The nanobody in this study covers a largely helical surface on a TetR-like C-terminal domain-containing protein from Bacillales. Aromatic and aliphatic side chains make up much of that surface, alongside several acidic residues and short stretches of loop. All structures and binding outcomes described here are computational estimates, and none has been measured.

Target sequence: MLSSKGAPTFRTSFLTFVIEELEADVVTTTGLNEGLSHEIVLRFFGAAIVEIVEAWITGGLTEPAEVVARQMGSLLDRNL

Starting nanobody sequence: EVQLVESGGGLVQPGGSLRLSCAASGVTSSTAITGWFRQAPGKGREFVATHRTPNDPARTNYADSVKGRFTISRDNAGNSVYLQMNSLRAEDTAVYYCLFFLLSSGKGYYISLYWGQGTQVTVSS

The two are predicted to dock like this:
Amino acid sequence: MLSSKGAPTFRTSFLTFVIEELEADVVTTTGLNEGLSHEIVLRFFGAAIVEIVEAWITGGLTEPAEVVARQMGSLLDRNL
Amino acid sequence: EVQLVESGGGLVQPGGSLRLSCAASGVTSSTAITGWFRQAPGKGREFVATHRTPNDPARTNYADSVKGRFTISRDNAGNSVYLQMNSLRAEDTAVYYCLFFLLSSGKGYYISLYWGQGTQVTVSS
Repeated sequence: MLSSKGAPTFRTSFLTFVIEELEADVVTTTGLNEGLSHEIVLRFFGAAIVEIVEAWITGGLTEPAEVVARQMGSLLDRNL
Repeated sequence: EVQLVESGGGLVQPGGSLRLSCAASGVTSSTAITGWFRQAPGKGREFVATHRTPNDPARTNYADSVKGRFTISRDNAGNSVYLQMNSLRAEDTAVYYCLFFLLSSGKGYYISLYWGQGTQVTVSS
């Protein structure tokens, strides 16, 4: 977990970035997430990615960065 | 493969300035968010600044403790990110790390996450 100094700013900045990058490609009119709110889906996955990155930065996840990044990508691929 | 190398650390007196660099070899002009973090001895890692590539001033943010003194920027000719540190104080003494996060979508989701080895900044009279 990050030091309490600056953690909210980091989380907000990172979350905004992730939501913006996912926004155009998340589909809720067909497929796995048909009928779900586009905003709820974006916030769900965005928050999850930010939490995983924060855990990795603080040492709560000990896997190499490449493994963490690959598994986050796989989670998106399997669920979006 | 992307590699991050931080440099520019050193010993400086209070009130002085340093410019840190983070060279990211292997990164092209993909959209990325970068962060500078620091860790003082015996303390947890502290967020310092974020910068979005391509450069977007509305997406550049600083921790309150450094706002107005530190400026993050990017080399337009390359994949280097800089942290200009002015009006340095003893409490800025730490190892400074940069982090790159890339998220690519469209034909599948690709995430890249990189963390450098750090560069020491010591502010002491």

Numbering runs sequentially along each chain and follows no antibody scheme. Each variant is compared with the template, the best design up to that point. Substituted positions always belong to the nanobody, and the residues they contact belong to the target.

## Variant 1: positions 108 and 109

G108F with Y109N, both in CDR3, is predicted to be harmful. Y109 lies against target L22, L76, D77 and L80, and its backbone hydrogen-bonds to D77. The small, polar N109 has no lasting contact. F108 takes over much of the patch but not the hydrogen bond, so this neighbouring ring appears to be an incomplete replacement.

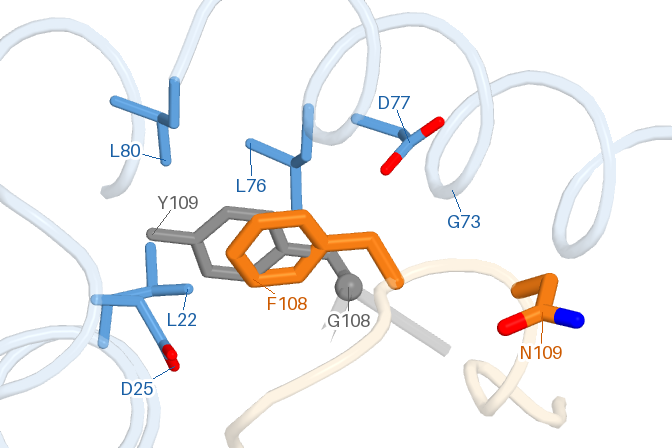
Y109N and G108F near target L22, D25, L76, D77 and L80, with the old binder laid onto the new pose, old side chains gray, new ones orange and target residues blue. Throughout, dashed lines are the polar contacts of just the one model drawn; a bond that most other predictions lack is treated as absent in the text.

## Variant 2: positions 33, 59, 105 and 109

The combination I33V, R59G, S105I and Y109S ranks worse. V33 in CDR1 no longer reaches target S13, G59 in CDR2 gives up a salt bridge to E20, and I105 cannot make the serine's hydrogen bonds to E21 and D25. S109 bonds to D77 but leaves L22 and L80. Any of these losses could contribute.

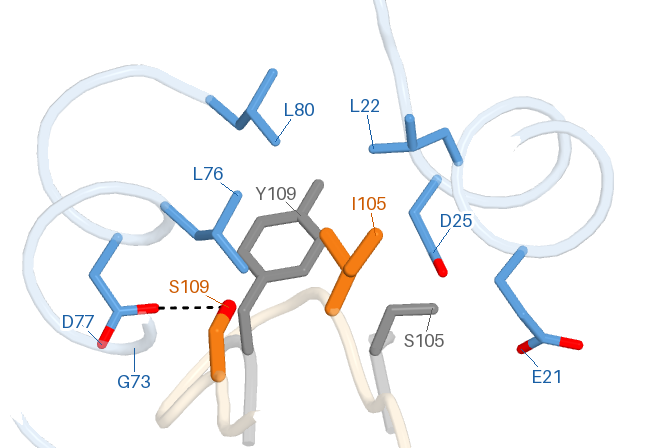
Y109S and S105I beside target E21, L22, D25, L76, D77 and L80.

## Variant 3: positions 33 and 54

With I33F and P54R, the nanobody is predicted to bind better. F33 keeps the isoleucine's contacts with target S13, F14 and F17 and adds F10, plausibly because a flat ring fits well among phenylalanines. Position 54 in CDR2 has no stable contact before or after. This points toward F33, although the pair is not separated. Both substitutions enter the template.

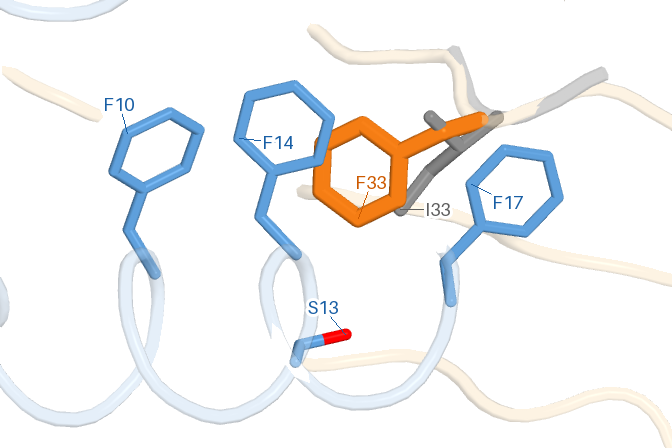
I33F among target F10, S13, F14 and F17.

## Variant 4: positions 31 and 109

T31R together with Y109W leaves the ranking about the same. In CDR1, R31 exchanges a contact with target F17 for a salt bridge to E21. The larger W109 extends to V26 and keeps the backbone bond to D77, but lacks the tyrosine's hydrogen bond to the D25 backbone. Gains and losses may cancel, and the template stays.

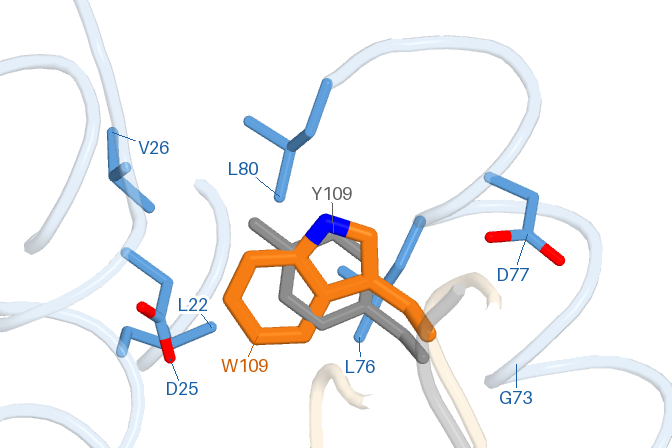
Y109W against target L22, D25, V26, L76, D77 and L80.

## Variant 5: positions 101, 103, 105 and 109

By the model, a variant carrying F101Y, L103N, S105K and Y109W is far less likely to bind. Its placement is too uncertain for contacts to be read. In the template, F101 sits among target F14, F17, V18, I49 and V53, and L103 touches E21 and L22. Adding polar groups at these largely nonpolar sites may be costly, as they shed water without an obvious new partner.

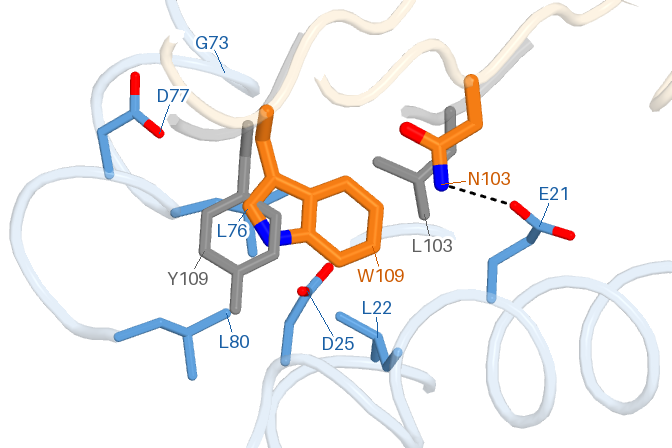
Y109W and L103N with target E21, L22, D25, L76, D77 and L80.

## Variant 6: positions 33 and 112

F33W paired with S112A is predicted to bind worse. W33 still meets target F10, F14 and F17 but loses S13, and nanobody T50 loses its contact with F10. Position 112 in CDR3 only grazes A69 in either form. The indole may be too bulky for this site.

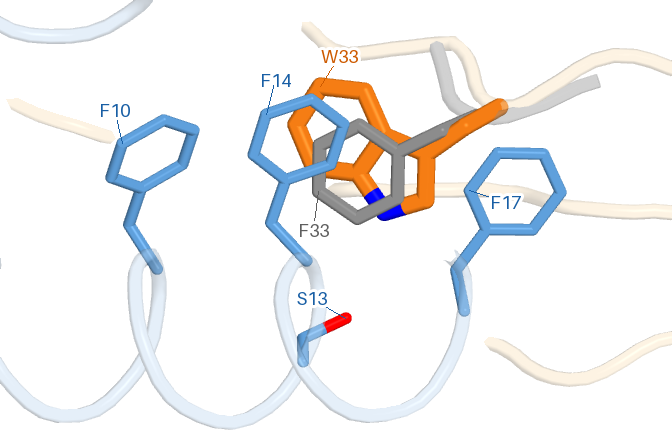
F33W beside target F10, S13, F14 and F17.

## Variant 7: positions 105 and 109

S105D and Y109R are together predicted to be harmless. Both positions disengage, giving up the serine's hydrogen bond to target D25 and the tyrosine's broad contact. Nanobody Y110, however, now rests against L76 and D77. The loop seems able to offer a different ring to the same patch, which may explain the tolerance. Neither substitution is kept.

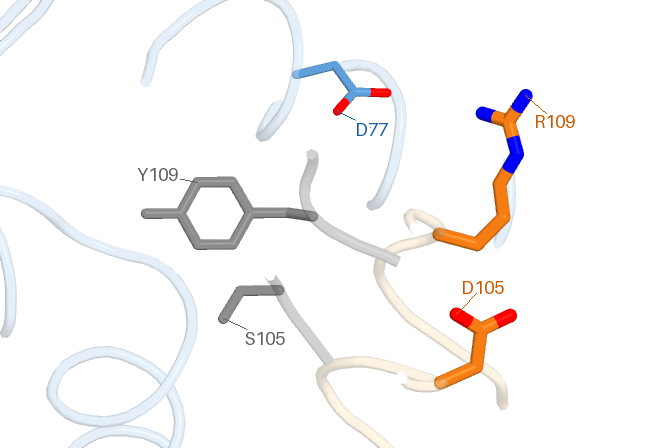
Y109R and S105D with target D77, the old binder laid onto the new pose.

## Variant 8: positions 99 and 109

The conservative pair L99I and Y109F ranks worse. I99, in CDR3, makes firmer contact with target I57 than the leucine does. F109 covers the same residues as the tyrosine but loses the bond to the D25 backbone, and nanobody R52 loses a bond to S13. Variant 4 loses both bonds with no net penalty, so the contacts do not fully explain this result.

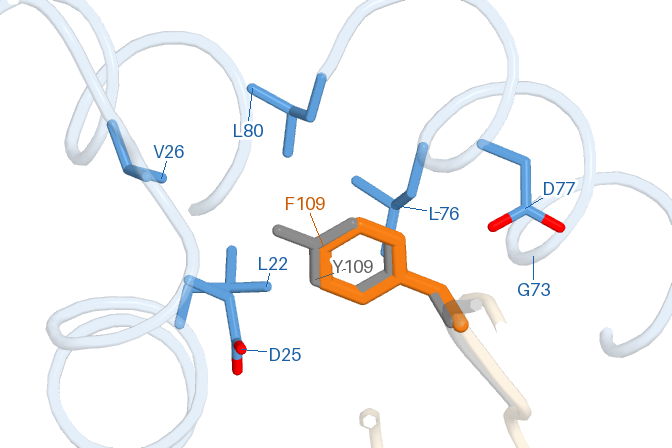
Y109F against target L22, D25, L76, D77 and L80.

## Variant 9: positions 33 and 50

Introducing F33L and T50K is predicted to be very harmful, and the model finds no reliable arrangement for the complex. In the template, F33 and the CDR2 residue T50 both touch target F10. A long, charged lysine may be hard to accommodate there, especially when the adjacent ring is also removed.

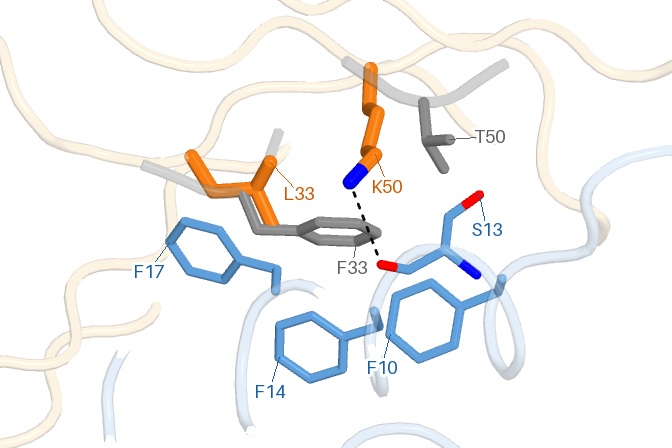
F33L and T50K with target F10, S13, F14 and F17.

## Variant 10: positions 31 and 52

T31R combined with R52Y is predicted to be helpful. R31 again forms a salt bridge with target E21. In CDR2, Y52 gives up the arginine's contacts with S13 and T16, stays against F17 and hydrogen-bonds to E20. Tyrosine suits a boundary between aromatic and acidic surface, having a ring for one and a hydroxyl for the other. T31R brings no net gain in variant 4, which suggests that Y52 or the pairing matters. Both join the template.

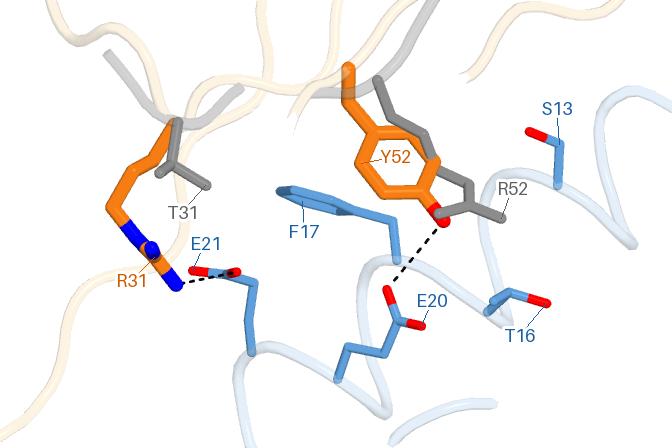
R52Y and T31R near target S13, T16, F17, E20 and E21.

## Variant 11: positions 33 and 52

F33L with Y52F makes binding less likely, by the model. L33 retains target F14 and F17 but falls short of F10 and S13. F52 touches T16 and F17 but has no hydroxyl for E20. Both substitutions remove interactions, and their shares of the penalty are unknown.

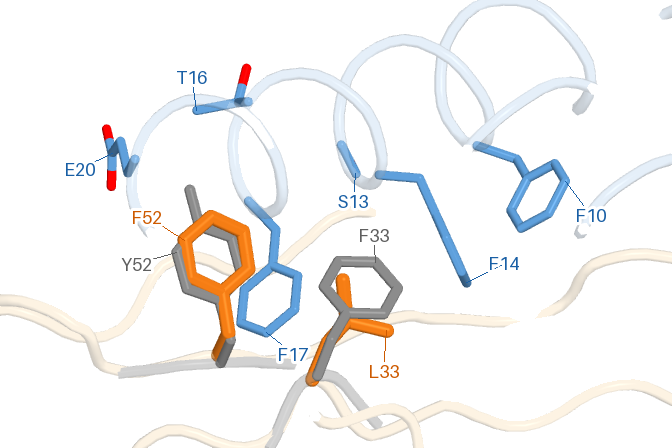
F33L and Y52F beside target F10, S13, F14, T16, F17 and E20.

## Variant 12: positions 59 and 109

The ranking hardly moves with R59M and Y109D. M59 loses the salt bridge to target E20, and D109 leaves the interface. As in variant 7, nanobody Y110 steps in, here touching G73 and L76 and hydrogen-bonding to D25. This probably cushions the loss of Y109. The template is unchanged.

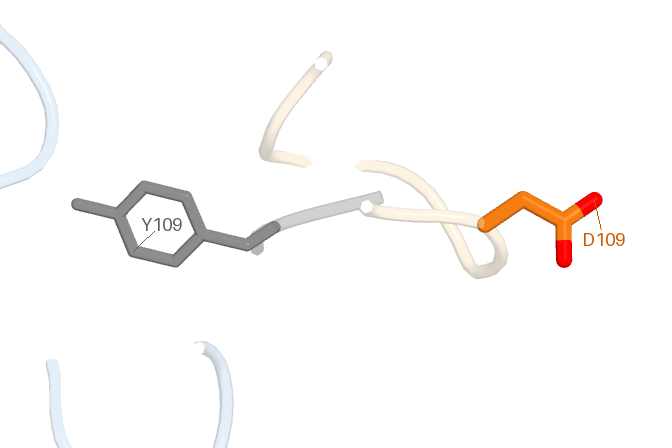
Y109D with the old binder laid onto the new pose and no target residue close enough to be drawn.

## Variant 13: positions 33, 50, 105 and 109

A design with F33V, T50V, S105Y and Y109Q is predicted to bind far worse. V33 loses target F10 and S13, although V50 still touches F10. Y105 lies against D25 and L80 without the serine's hydrogen bond, and Q109 merely brushes D77. Y110 does not step in this time, so two hydrophobic patches seem to be weakened at once.

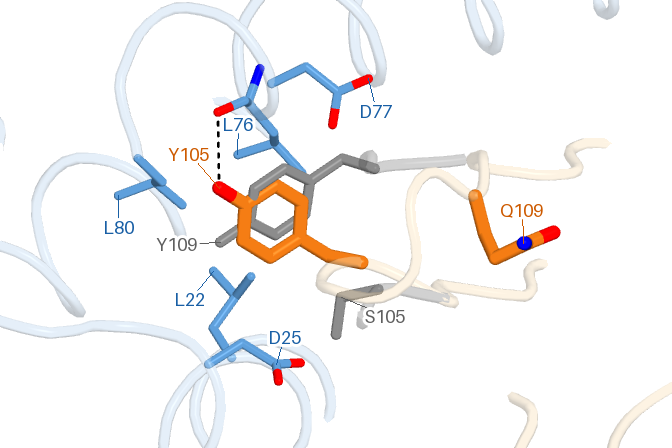
Y109Q and S105Y near target L22, D25, L76, D77 and L80, the old binder laid onto the new pose.

## Variant 14: positions 54 and 113

R54E plus L113D ranks far worse. In the current template, R54 touches target E20 and hydrogen-bonds to its backbone. E54 makes no such contact and may be repelled by the acidic surface. In CDR3, L113 lies against W56 and A65, whereas D113 keeps only W56 and sets a charge against a nonpolar ring. Either carboxylate could be responsible.

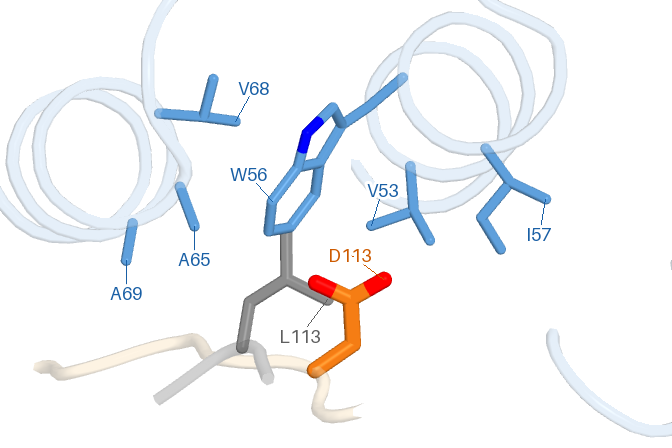
L113D near target V53, W56, I57 and A65.

## Variant 15: positions 103 and 113

L103P and L113F are jointly predicted to be harmful. F113 spreads beyond target W56 and A65 to V53, V68, A69 and M72, while P103 trades L22 for F17. The whole nanobody shifts, and its S105 parts from D25. Proline restricts the backbone and may reshape CDR3, offsetting any benefit from the larger ring.

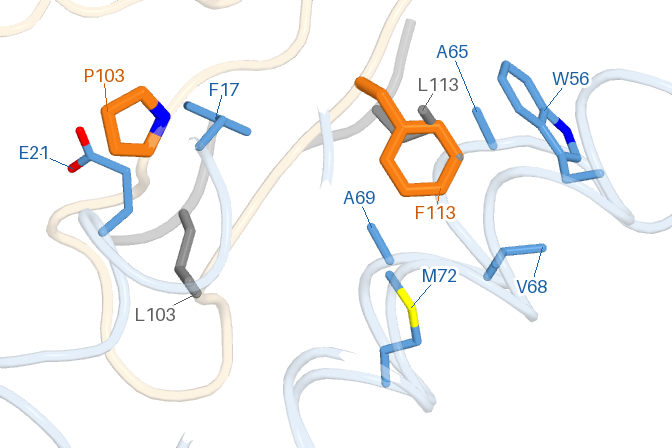
L113F and L103P with target F17, E21, W56, A65, V68, A69 and M72.

## Variant 16: positions 31, 33, 54 and 113

The set R31N, F33I, R54N and L113V is far less likely to bind, by the model. N31 loses the salt bridge to target E21, N54 lets go of E20, and I33 no longer reaches F10. V113 keeps W56 and A65 and adds A69. Removing positive charge beside the glutamates while shrinking position 33 is a plausible cause.

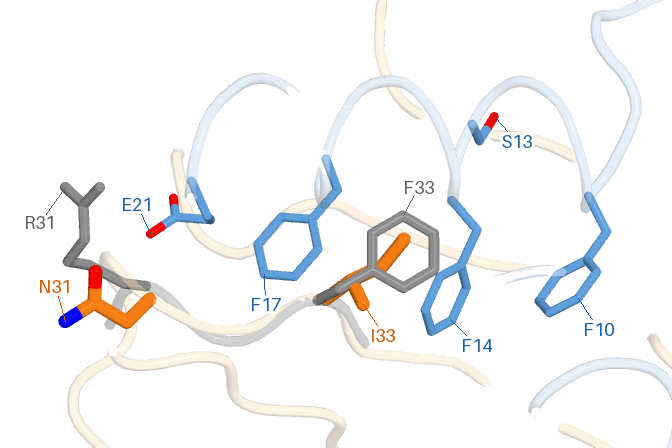
F33I and R31N beside target F10, S13, F14, F17 and E21.

## Variant 17: positions 28, 34, 105 and 109

With T28I, T34A, S105R and Y109W, the design ranks better. The CDR1 positions 28 and 34 have no persistent target contact in either form, so any effect is presumably indirect. R105 loses the serine's hydrogen bond but stays against D25, where its charge is complementary. W109 adds V26, as it does without net gain in variant 4. No single substitution can take the credit, and all four pass into the template.

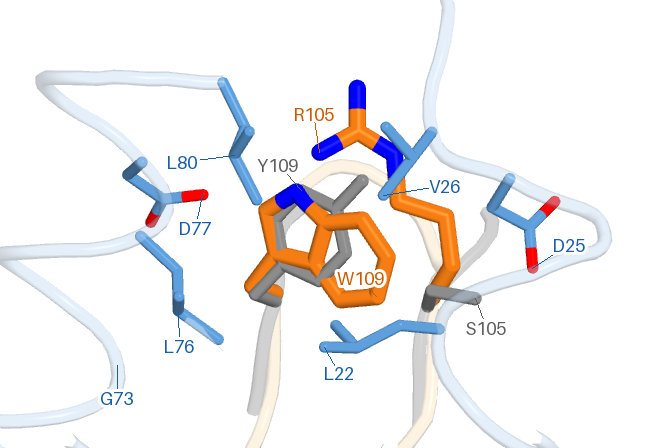
Y109W and S105R against target L22, D25, V26, L76, D77 and L80.

## Variant 18: positions 108 and 111

G108R with I111L is predicted to make little difference. R108 forms a salt bridge with target D77, which the glycine scarcely touches. Further along CDR3, L111 keeps A69 and M72 but loses G73 and L76. The new ion pair may simply balance the reduced packing, and neither substitution is adopted.

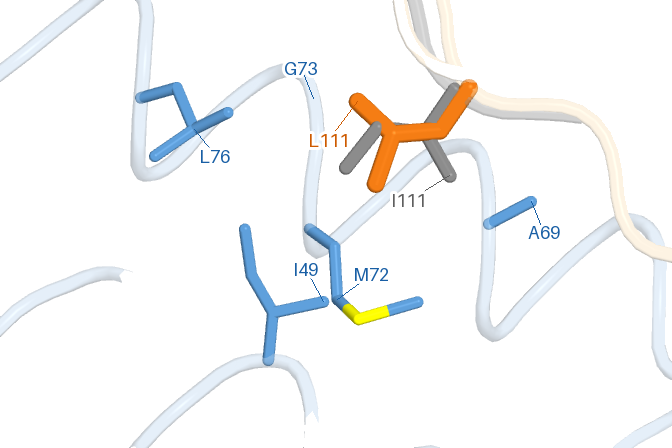
I111L near target I49, A69, M72, G73 and L76.

## Variant 19: positions 33, 54, 105 and 113

F33L, R54K, R105G and L113F are together predicted to be harmless. L33 loses target F10, and G105 nearly leaves D25. K54 lacks the salt bridge that R54 now makes with E21, but keeps the positive charge and bonds to the E20 backbone. F113 adds V53, which may compensate for the losses. A ring at position 33 is thus not indispensable, though the template stays as it is.

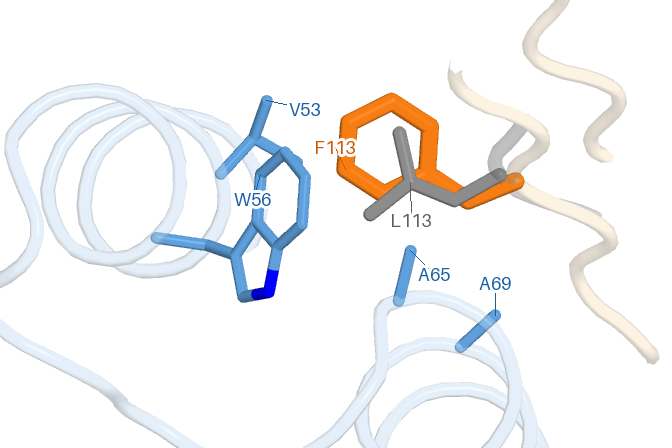
L113F beside target V53, W56, A65 and A69.

## The resulting design

The best design overall is variant 17, carrying T28I, T31R, I33F, T34A, R52Y, P54R, S105R and Y109W. It is predicted to bind far better than the starting nanobody, and its interface is modelled with confidence.

Final nanobody sequence: EVQLVESGGGLVQPGGSLRLSCAASGVISSRAFAGWFRQAPGKGREFVATHYTRNDPARTNYADSVKGRFTISRDNAGNSVYLQMNSLRAEDTAVYYCLFFLLSRGKGWYISLYWGQGTQVTVSS

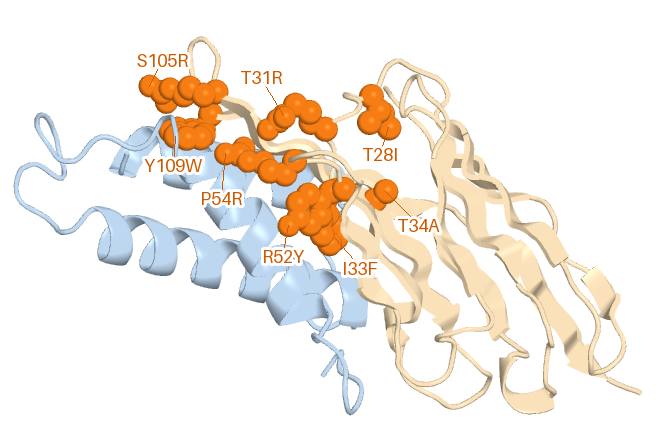
The whole final complex, with the target pale blue, the nanobody pale orange and side chains that differ from the start as orange spheres.

## What the target asks of a binder

The predictions favor a hydrophobic core with polar partners around it. Nanobody F33 and F101 engage the target's aromatic cluster of F10, F14 and F17, with F101 also reaching I49 and V53. Phenylalanine is the best-supported choice at 33, although leucine is tolerated in one combination. Framework F37, F47 and W115, together with L99, I111 and L113 in CDR3, extend the nonpolar contact across target F10, W56, I57 and M72. The patch around target L22, L76 and L80 suits a large ring, best supplied by tryptophan or tyrosine at 109 with a backbone bond to D77, though Y110 can sometimes stand in.

Along the acidic edge formed by target E20, E21 and D25, the predictions favor positive charges and hydrogen-bond donors, as provided by nanobody R31, Y52, R54, R59 and R105. They disfavor combinations that put polar or charged groups at 101, 103 or 113, lysine at 50, an acid at 54 or proline at 103, as well as those that thin out several patches at once. Since every variant combines substitutions, these preferences are inferences from the computed patterns.